Engineer: The target is a C40 family peptidase from Roseobacteraceae, possibly just one domain of it: MTFSSFVGIPHLDLGLTRAGADCYGLVWLVYAEALGVELPRHDCIVAAETPPAERAAHIAGGLASGPWRRVEQIRPFDLLLFNVRAQGDHVAVAVTPRLMLHNHARSQSAIVDFNVTPWPRRFAGAYRHESQ

The starting nanobody, numbered sequentially along its chain, is: QVQLQESGGGLVQAGDSLRLSCAASGRTSSIKAMGWFRQAPGKEREFVAGIILRDGSTHYADFVKGRFTISRDNVKNTVYLQMNSLKPEDTAVYYCAAARAYVIPDNEYWVDYWGQGTQVTVSS

A model of the two together, with the target as the first chain:
Amino acid sequence: MTFSSFVGIPHLDLGLTRAGADCYGLVWLVYAEALGVELPRHDCIVAAETPPAERAAHIAGGLASGPWRRVEQIRPFDLLLFNVRAQGDHVAVAVTPRLMLHNHARSQSAIVDFNVTPWPRRFAGAYRHESQ
Amino acid sequence: QVQLQESGGGLVQAGDSLRLSCAASGRTSSIKAMGWFRQAPGKEREFVAGIILRDGSTHYADFVKGRFTISRDNVKNTVYLQMNSLKPEDTAVYYCAAARAYVIPDNEYWVDYWGQGTQVTVSS
């Protein structure tokens, strides 16, 4: 597959498939398909109606207890964390140090330049999986 | 450590065919995808074709679709680029590329290993 093959996946709360994925579900798919790495599945508190702070707490818990280490230099497949409506409530996969693959509500997955507005001021850190 | 060795380059006439080979050696079990780039004098290196080794799925640059075919022999850890209907603008050094992810290495950023290159020259 190409990285572009992950573009156009519809957003679906708690989705983990090419038929529909949320922001974390897209990260999960990329790791499963491109790296052969099985990440933990969602729990059910990451729904569209879930308040942003609860989503952020769930993400923070996964990063704190998981196989992730914070990194300063971004490489392909790093998990990128963003503040959209709360601190740390959105995740994406780095494609290059400049481009990310992400998905958000009412849209479909896309590769975007996270060095252009609004993403730089939203950026909250990059994390590398221990398998990498 | 992975080493990539290209072969099969040379001088041909326009309209001819040529087959490039790239043999991988070393820790080849870590390689999940392979492909070809080319660089003409004074130009940027550009993607030509790539293949995912486990399922044989392929991807081609727009300029070479229909003329070039990438294939694999997983027993020999070798990929091939069959180039048909060659044109003078295909003249370049052709580089083998390999990646440790199941992603076509169509951008230099996710190429993990490079070959040394083989010259292809197409005369009119």
């Amino acid at each position: 597959m190409t990285f572009s093959s992950f573009v156009g996946i519809p957003h679906l709360d708690l989705g983990l498939t090419r038929a529909g994925a949320d922001c974390y579900g897209l990260v999960w798919l990329v790791y499963a398909e491109a790296l052969g790495v099985e990440l933990p599945r969602h729990d059910c508190i990451v729904a569209a109606e879930t308040p942003p702070a609860e989503r952020a707490a769930h993400i923070a818990g996964g990063l704190a207890s998981g196989p992730w280490r914070r990194v300063e230099q971004i490489r392909p497949f790093d998990l990128l964390l963003f503040n959209v409506r709360a601190q740390g409530d959105h995740v994406a996969v780095a494609v290059t140090p400049r481009l990310m693959l992400h998905n958000h509500a009412r849209s479909q997955s896309a590769i975007v330049d996270f060095n252009v507005t609004p993403w730089p001021r939203r950026f909250a850190g990059a994390y590398r999986h221990e398998s990498q | 450590q992975v080493q990539l060795q290209e072969s099969g380059g040379g001088l041909v006439q326009a309209g001819d065919s040529l087959r490039l080979s790239c043999a991988a050696s070393g820790r080849t079990s870590s390689i999940k995808a392979m492909g070809w780039f080319r660089q003409a004098p004074g130009k940027e290196r550009e993607f030509v074709a790539g293949i995912i080794l486990r399922d044989g799925s392929t991807h081609y640059a727009d300029f070479v679709k229909g003329r070039f075919t990438i294939s694999r022999d997983n027993v020999k850890n070798t990929v091939y680029l069959q180039m048909n209907s060659l044109k003078p603008e295909d003249t370049a050094v052709y580089y083998c590329a390999a990646a440790r992810a199941y992603v076509i290495p169509d951008n230099e950023y996710w190429v993990d290993y490079w070959g040394q290159g083989t010259q292809v020259t197409v005369s009119s």

Analyst: Every structure here is predicted, and every binding outcome is computed from those structures rather than measured.

Engineer: What does V103->F do in the binder's CDR3?

Analyst: It is predicted to impair binding severely. V103 sits against the target's T2, F3 and A34, while phenylalanine yields no reliable pose. A rigid ring may be too bulky for that space.

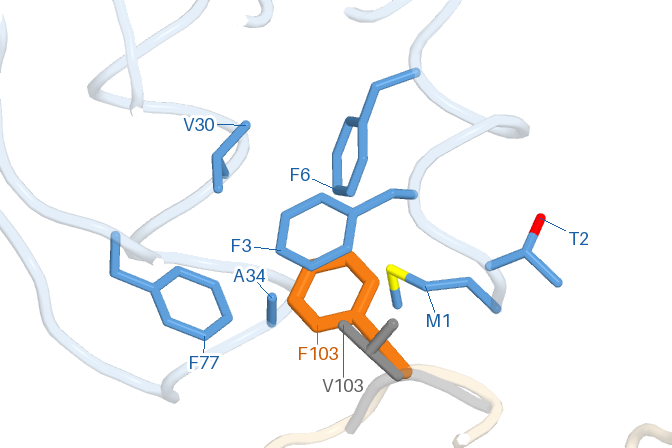
V103->F is laid onto the earlier pose near target T2, F3 and A34, with the old side chain gray, the new one orange and target residues blue. Only one of the repeated predictions is pictured each time, with dashes for its possible hydrogen bonds; only those that persist from model to model count as bonds in the text.

Engineer: What about S57->T + V103->G?

Analyst: The calculation strongly disfavors the pair, and the binder cannot be placed confidently. S57, in CDR2, only grazes target M1. Glycine removes the nonpolar side chain at 103 and may loosen the loop, a plausible cause, though neither mutation is isolated.

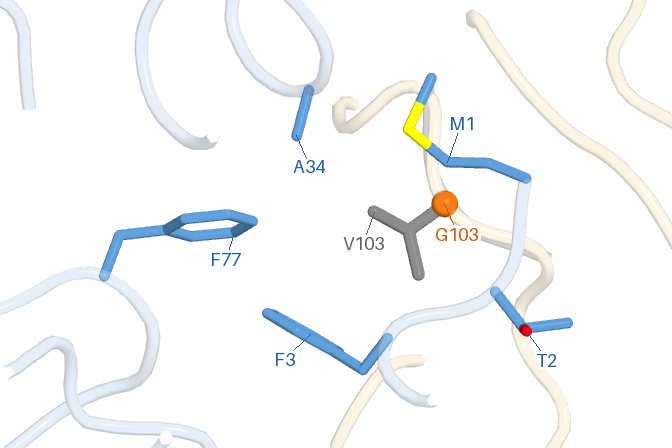
V103->G is overlaid on the earlier pose beside target T2, F3 and A34.

Engineer: How does Y102->E + I104->L fare?

Analyst: It is predicted to diminish binding sharply. Y102 and I104 make backbone-to-backbone hydrogen bonds with target A34 and M1, and rest against A34 and T2, respectively. No dependable pose remains. Either replacing a ring with a charge or reshaping the side chain at 104 could unsettle this stretch.

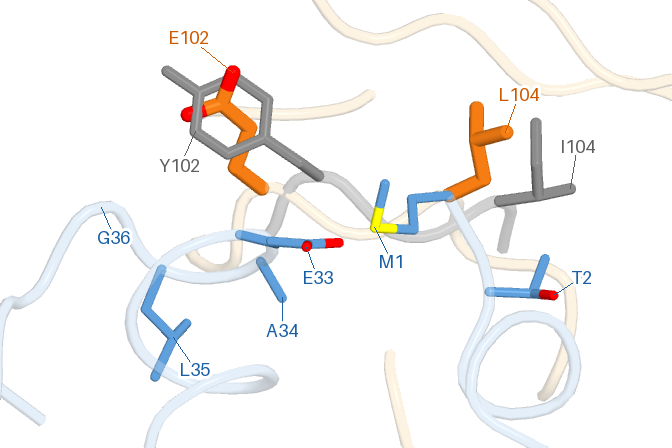
Y102->E + I104->L is shown with target M1, T2, A34 and L35.

Engineer: And I104->Y by itself?

Analyst: The calculation disfavors it. Isoleucine lies against target T2 while its backbone bonds to M1. Tyrosine might fit poorly there, but its pose is too uncertain to tell.

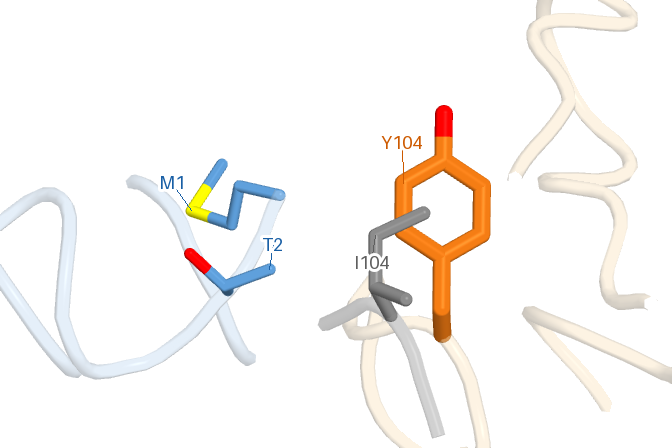
I104->Y appears beside target M1 and T2.

Engineer: Further along CDR3, what comes of Y109->W + W110->M?

Analyst: This is predicted to improve binding, and it becomes the current lead. W109 covers target P76, T96 and P97 as tyrosine does, and proline rings are good partners for aromatic faces. M110 keeps target F3 but exchanges V95 and T96 for P76 and F77, perhaps because its flexible chain settles among those rings. The binder's V103 also trades F3 for M1. Credit belongs to the pair.

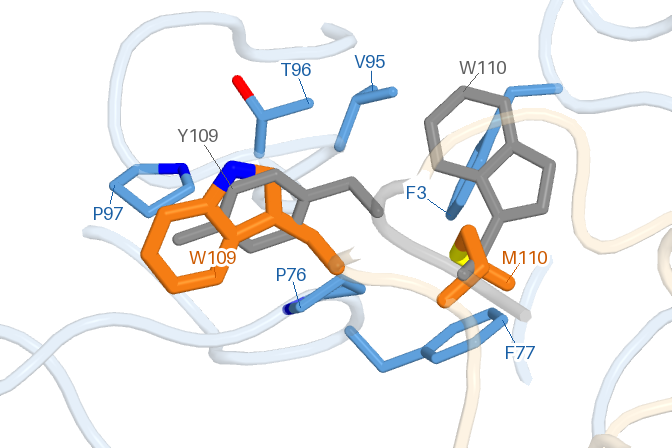
Y109->W + W110->M is shown among target F3, P76, F77, V95, T96 and P97.

Engineer: With those carried forward, what does I104->L do?

Analyst: Binding is predicted to diminish greatly. Isoleucine's contact with target T2 and backbone bond to M1 give way to an unreliable pose. Leucine is the same size but branches farther from the backbone, so shape seems to matter. It could also account for the third step, leaving glutamate's effect there unknown.

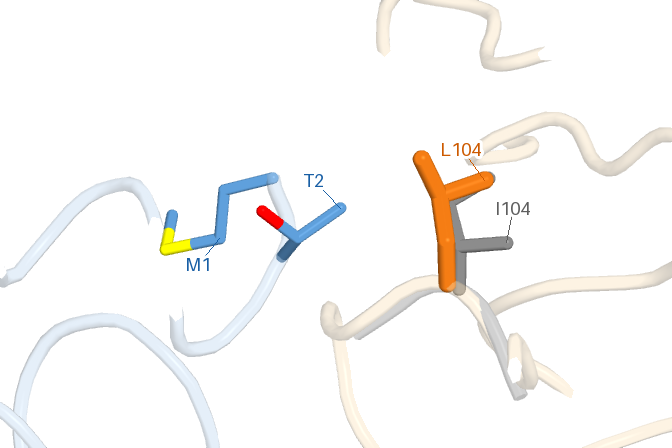
I104->L is drawn next to target M1 and T2.

Engineer: What happens with D106->S + W109->H?

Analyst: Together they are heavily disfavored by the calculation, with no trustworthy pose. D106 only brushes target T2, whereas W109 spans P76, T96 and P97. Smaller, more polar histidine may cover that patch poorly, but losing the aspartate could matter too.

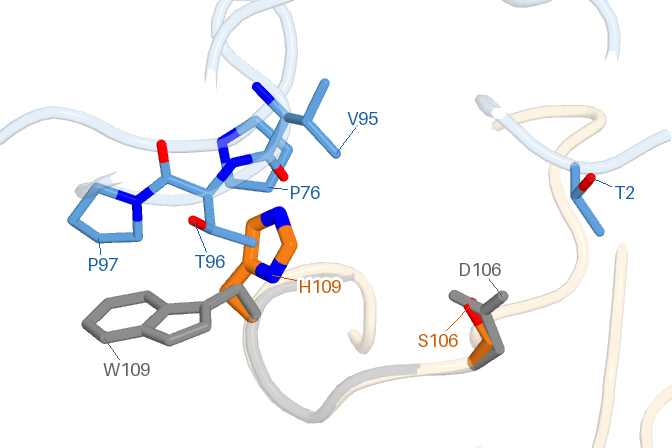
D106->S + W109->H is laid onto the earlier pose near target T2, P76, T96 and P97.

Engineer: How about V103->L?

Analyst: On the current lead, it is predicted to impair binding badly. Valine here touches target M1, T2 and A34, and the leucine variant has no convincing placement. The longer side chain may not be accommodated with the loop in its present form.

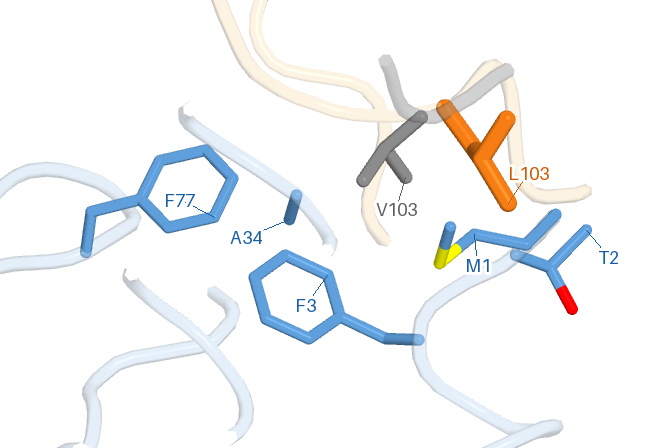
V103->L is superimposed on the earlier pose by target M1, T2 and A34.

Engineer: What is the outcome of Y102->F + N107->D?

Analyst: The pair is predicted to diminish binding. F102 keeps the backbone bond and packing with target A34 but loses L35, and the binder's M110 loses target F77. Residue 107 only skims target T96, before and after. Reduced nonpolar contact may explain it, although the new charge could contribute.

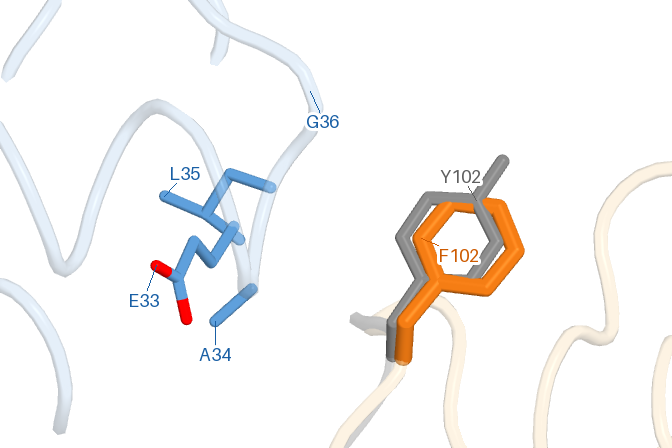
Y102->F is shown near target A34 and L35.

Engineer: And Y102->W?

Analyst: The calculation favors it, making it the current lead. Tryptophan retains the backbone bond to target A34, and its side chain rests on L35, where tyrosine touches both. The binder's V103 also regains target F3. The larger ring may suit this nonpolar helical surface and seat its neighbor better.

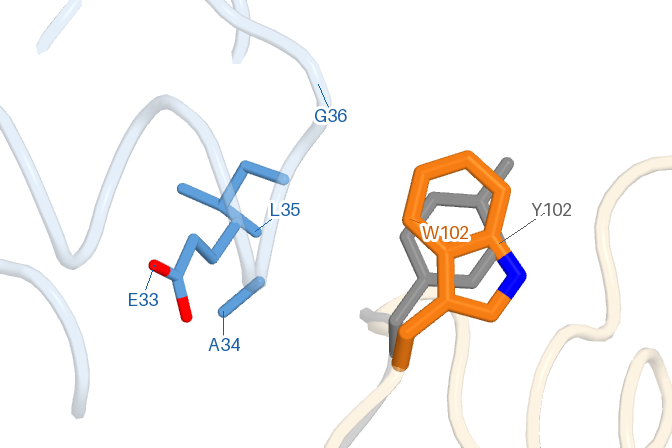
Y102->W is drawn alongside target E33, A34, L35 and G36.

Engineer: Keeping W102, what does I104->H + M110->Y give?

Analyst: It is predicted to impair binding substantially, and the pose becomes uncertain. The pair replaces isoleucine beside target M1 and T2, and methionine among F3, P76 and F77. A stiff ring might be awkward at either site, but the effects cannot be separated.

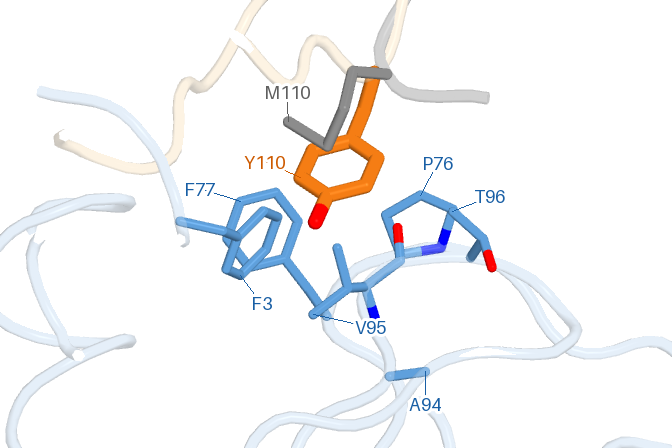
M110->Y is laid onto the earlier pose among target F3, P76 and F77.

Engineer: What about I104->Q?

Analyst: It is disfavored by the calculation. Glutamine preserves both the backbone bond to target M1 and the contact with T2, so the contacts don't explain the decline. Isoleucine's branching near the backbone may help hold the loop's shape.

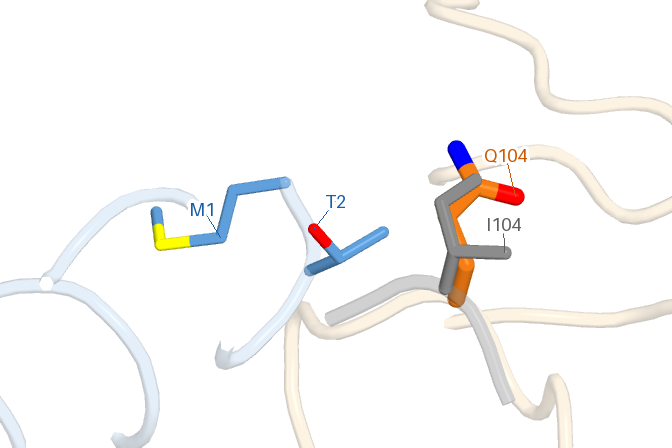
I104->Q is shown against target M1 and T2.

Engineer: How does H59->V + M110->V do?

Analyst: Binding is predicted to diminish steeply, with no credible pose. H59, in CDR2, leans on target T2, and M110 reaches F3, P76 and F77. Valine is shorter than both and might fall short at either place.

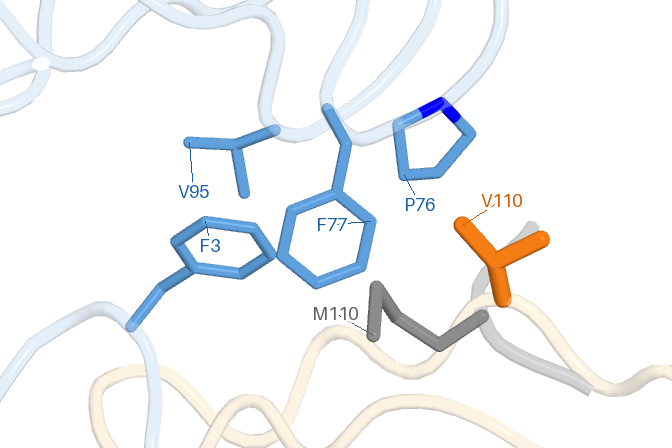
M110->V is overlaid on the earlier pose near target F3, P76 and F77.

Engineer: What does V103->F + N107->Y bring?

Analyst: The calculation strongly disfavors it, and no pose is dependable. V103 nestles against target M1, T2, F3 and A34, while N107 just grazes V95 and T96. Crowding at 103 would agree with the first step, though tyrosine may add difficulties of its own.

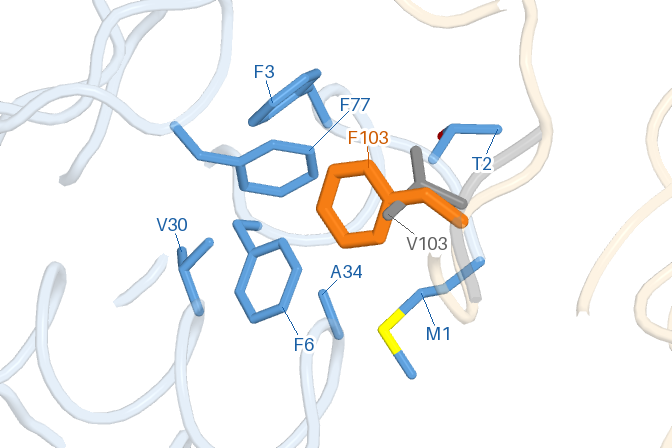
V103->F is shown with target M1, T2, F3, F6, V30, A34 and F77.

Engineer: And H59->R + A101->V?

Analyst: That combination is predicted to impair binding severely and leaves the placement unresolved. H59 touches target T2, and A101 in CDR3 sits against F77. Arginine adds length and charge, while valine could crowd the target's ring; either might be responsible.

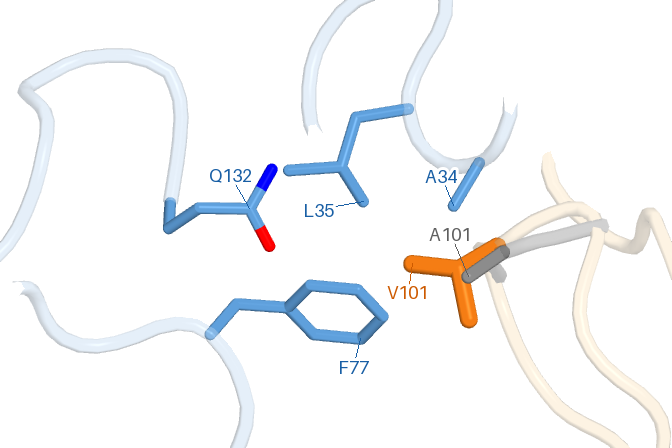
A101->V appears near target A34, L35 and F77.

Engineer: What does D106->S do alone?

Analyst: It is predicted to diminish binding greatly, with no reliable pose. The aspartate's faint contact with target T2 hardly explains that. It may support the loop's conformation or contribute through charge. This also means the seventh step's result cannot be pinned on H109.

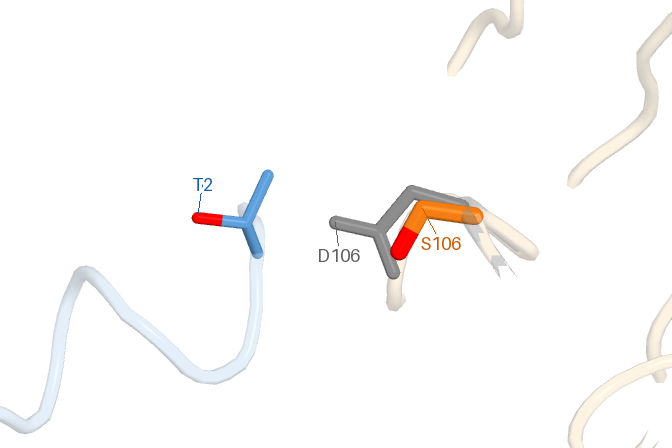
D106->S is drawn beside target T2.

Engineer: How does V103->L + W109->F fare?

Analyst: It is predicted to boost binding and becomes the current lead. L103 keeps target M1, T2, F3 and A34 and adds F77, while F109 still covers P76, T96 and P97. The binder's D106 now rests on T2 as I104 loses that contact. Its N107 packs against T96 and hydrogen-bonds to the backbone of V95.

Engineer: How does that square with leucine in the eighth step?

Analyst: That design has Y102 and W109, whereas this one has W102 and F109. Either difference might let the loop settle around leucine. F109 never appears alone, so the gain belongs to the combination.

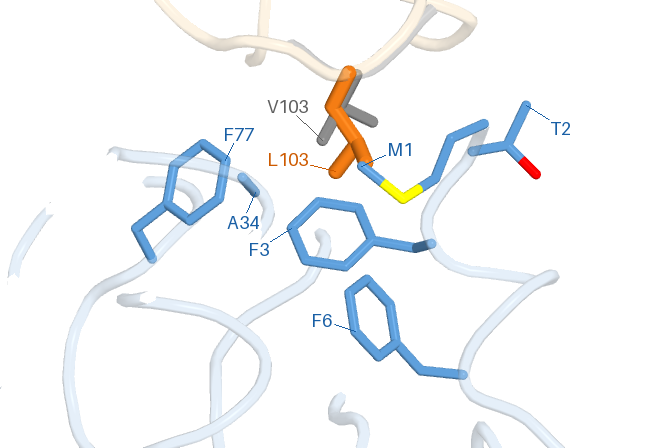
V103->L is shown among target M1, T2, F3, F6, A34 and F77.

Engineer: From there, what does I104->R do?

Analyst: The calculation disfavors it heavily. I104 now contacts the target through its backbone bond to M1, yet arginine gives no confident placement. That suggests a role in shaping the loop, though positive charge near the target's amino terminus could also hurt.

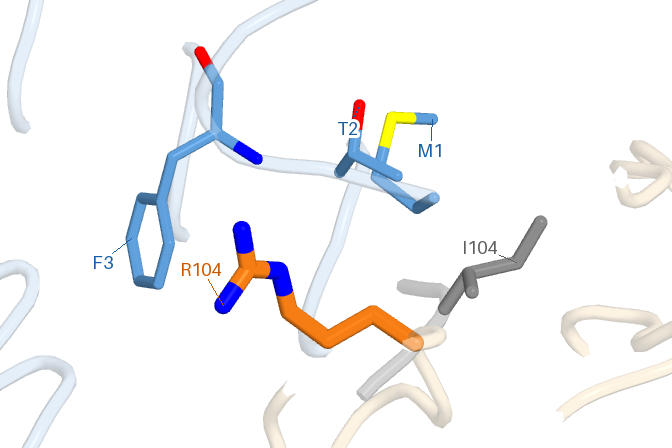
I104->R is shown near target M1, T2 and F3.

Engineer: Which design is best overall?

Analyst: The one from the seventeenth step, carrying Y102->W + V103->L + Y109->F + W110->M relative to the start. It is predicted to improve binding greatly, although its modelled interface is only moderately confident.

Its sequence is: QVQLQESGGGLVQAGDSLRLSCAASGRTSSIKAMGWFRQAPGKEREFVAGIILRDGSTHYADFVKGRFTISRDNVKNTVYLQMNSLKPEDTAVYYCAAARAWLIPDNEFMVDYWGQGTQVTVSS

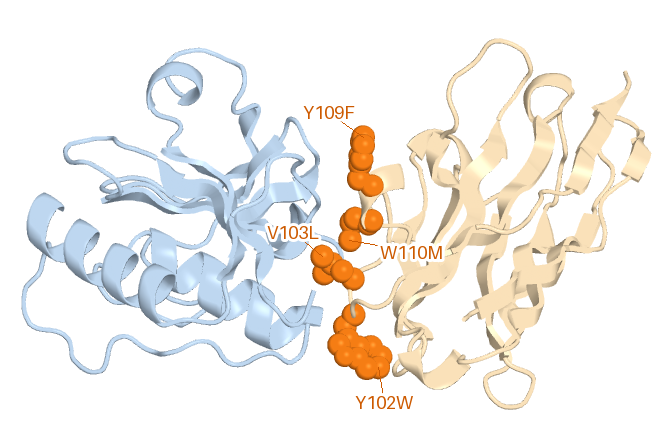
The whole final complex shows the target in pale blue and the binder in pale orange, with side chains that differ from the start as orange spheres.

Engineer: So what does this target want from a binder?

Analyst: The predictions favor a largely nonpolar CDR3, held by backbone bonds from binder positions 102 and 104 to target A34 and M1. They favor tryptophan at 102, beside A34 and L35, and an aliphatic side chain at 103, against the target's first residues and A34. Leucine is favored there only alongside W102 and F109. Position 109 suits an aromatic ring over target P76, T96 and P97, accompanied by flexible methionine at 110 against F3 and P76.

They also favor keeping I104 and D106, despite modest side-chain contact. H59 on target T2, A101 on F77 and N107 by V95 and T96 are reasonable to retain, though their replacements appear only in pairs. The clearest things to avoid are phenylalanine at 103, serine at 106, and leucine, tyrosine, glutamine or arginine at 104.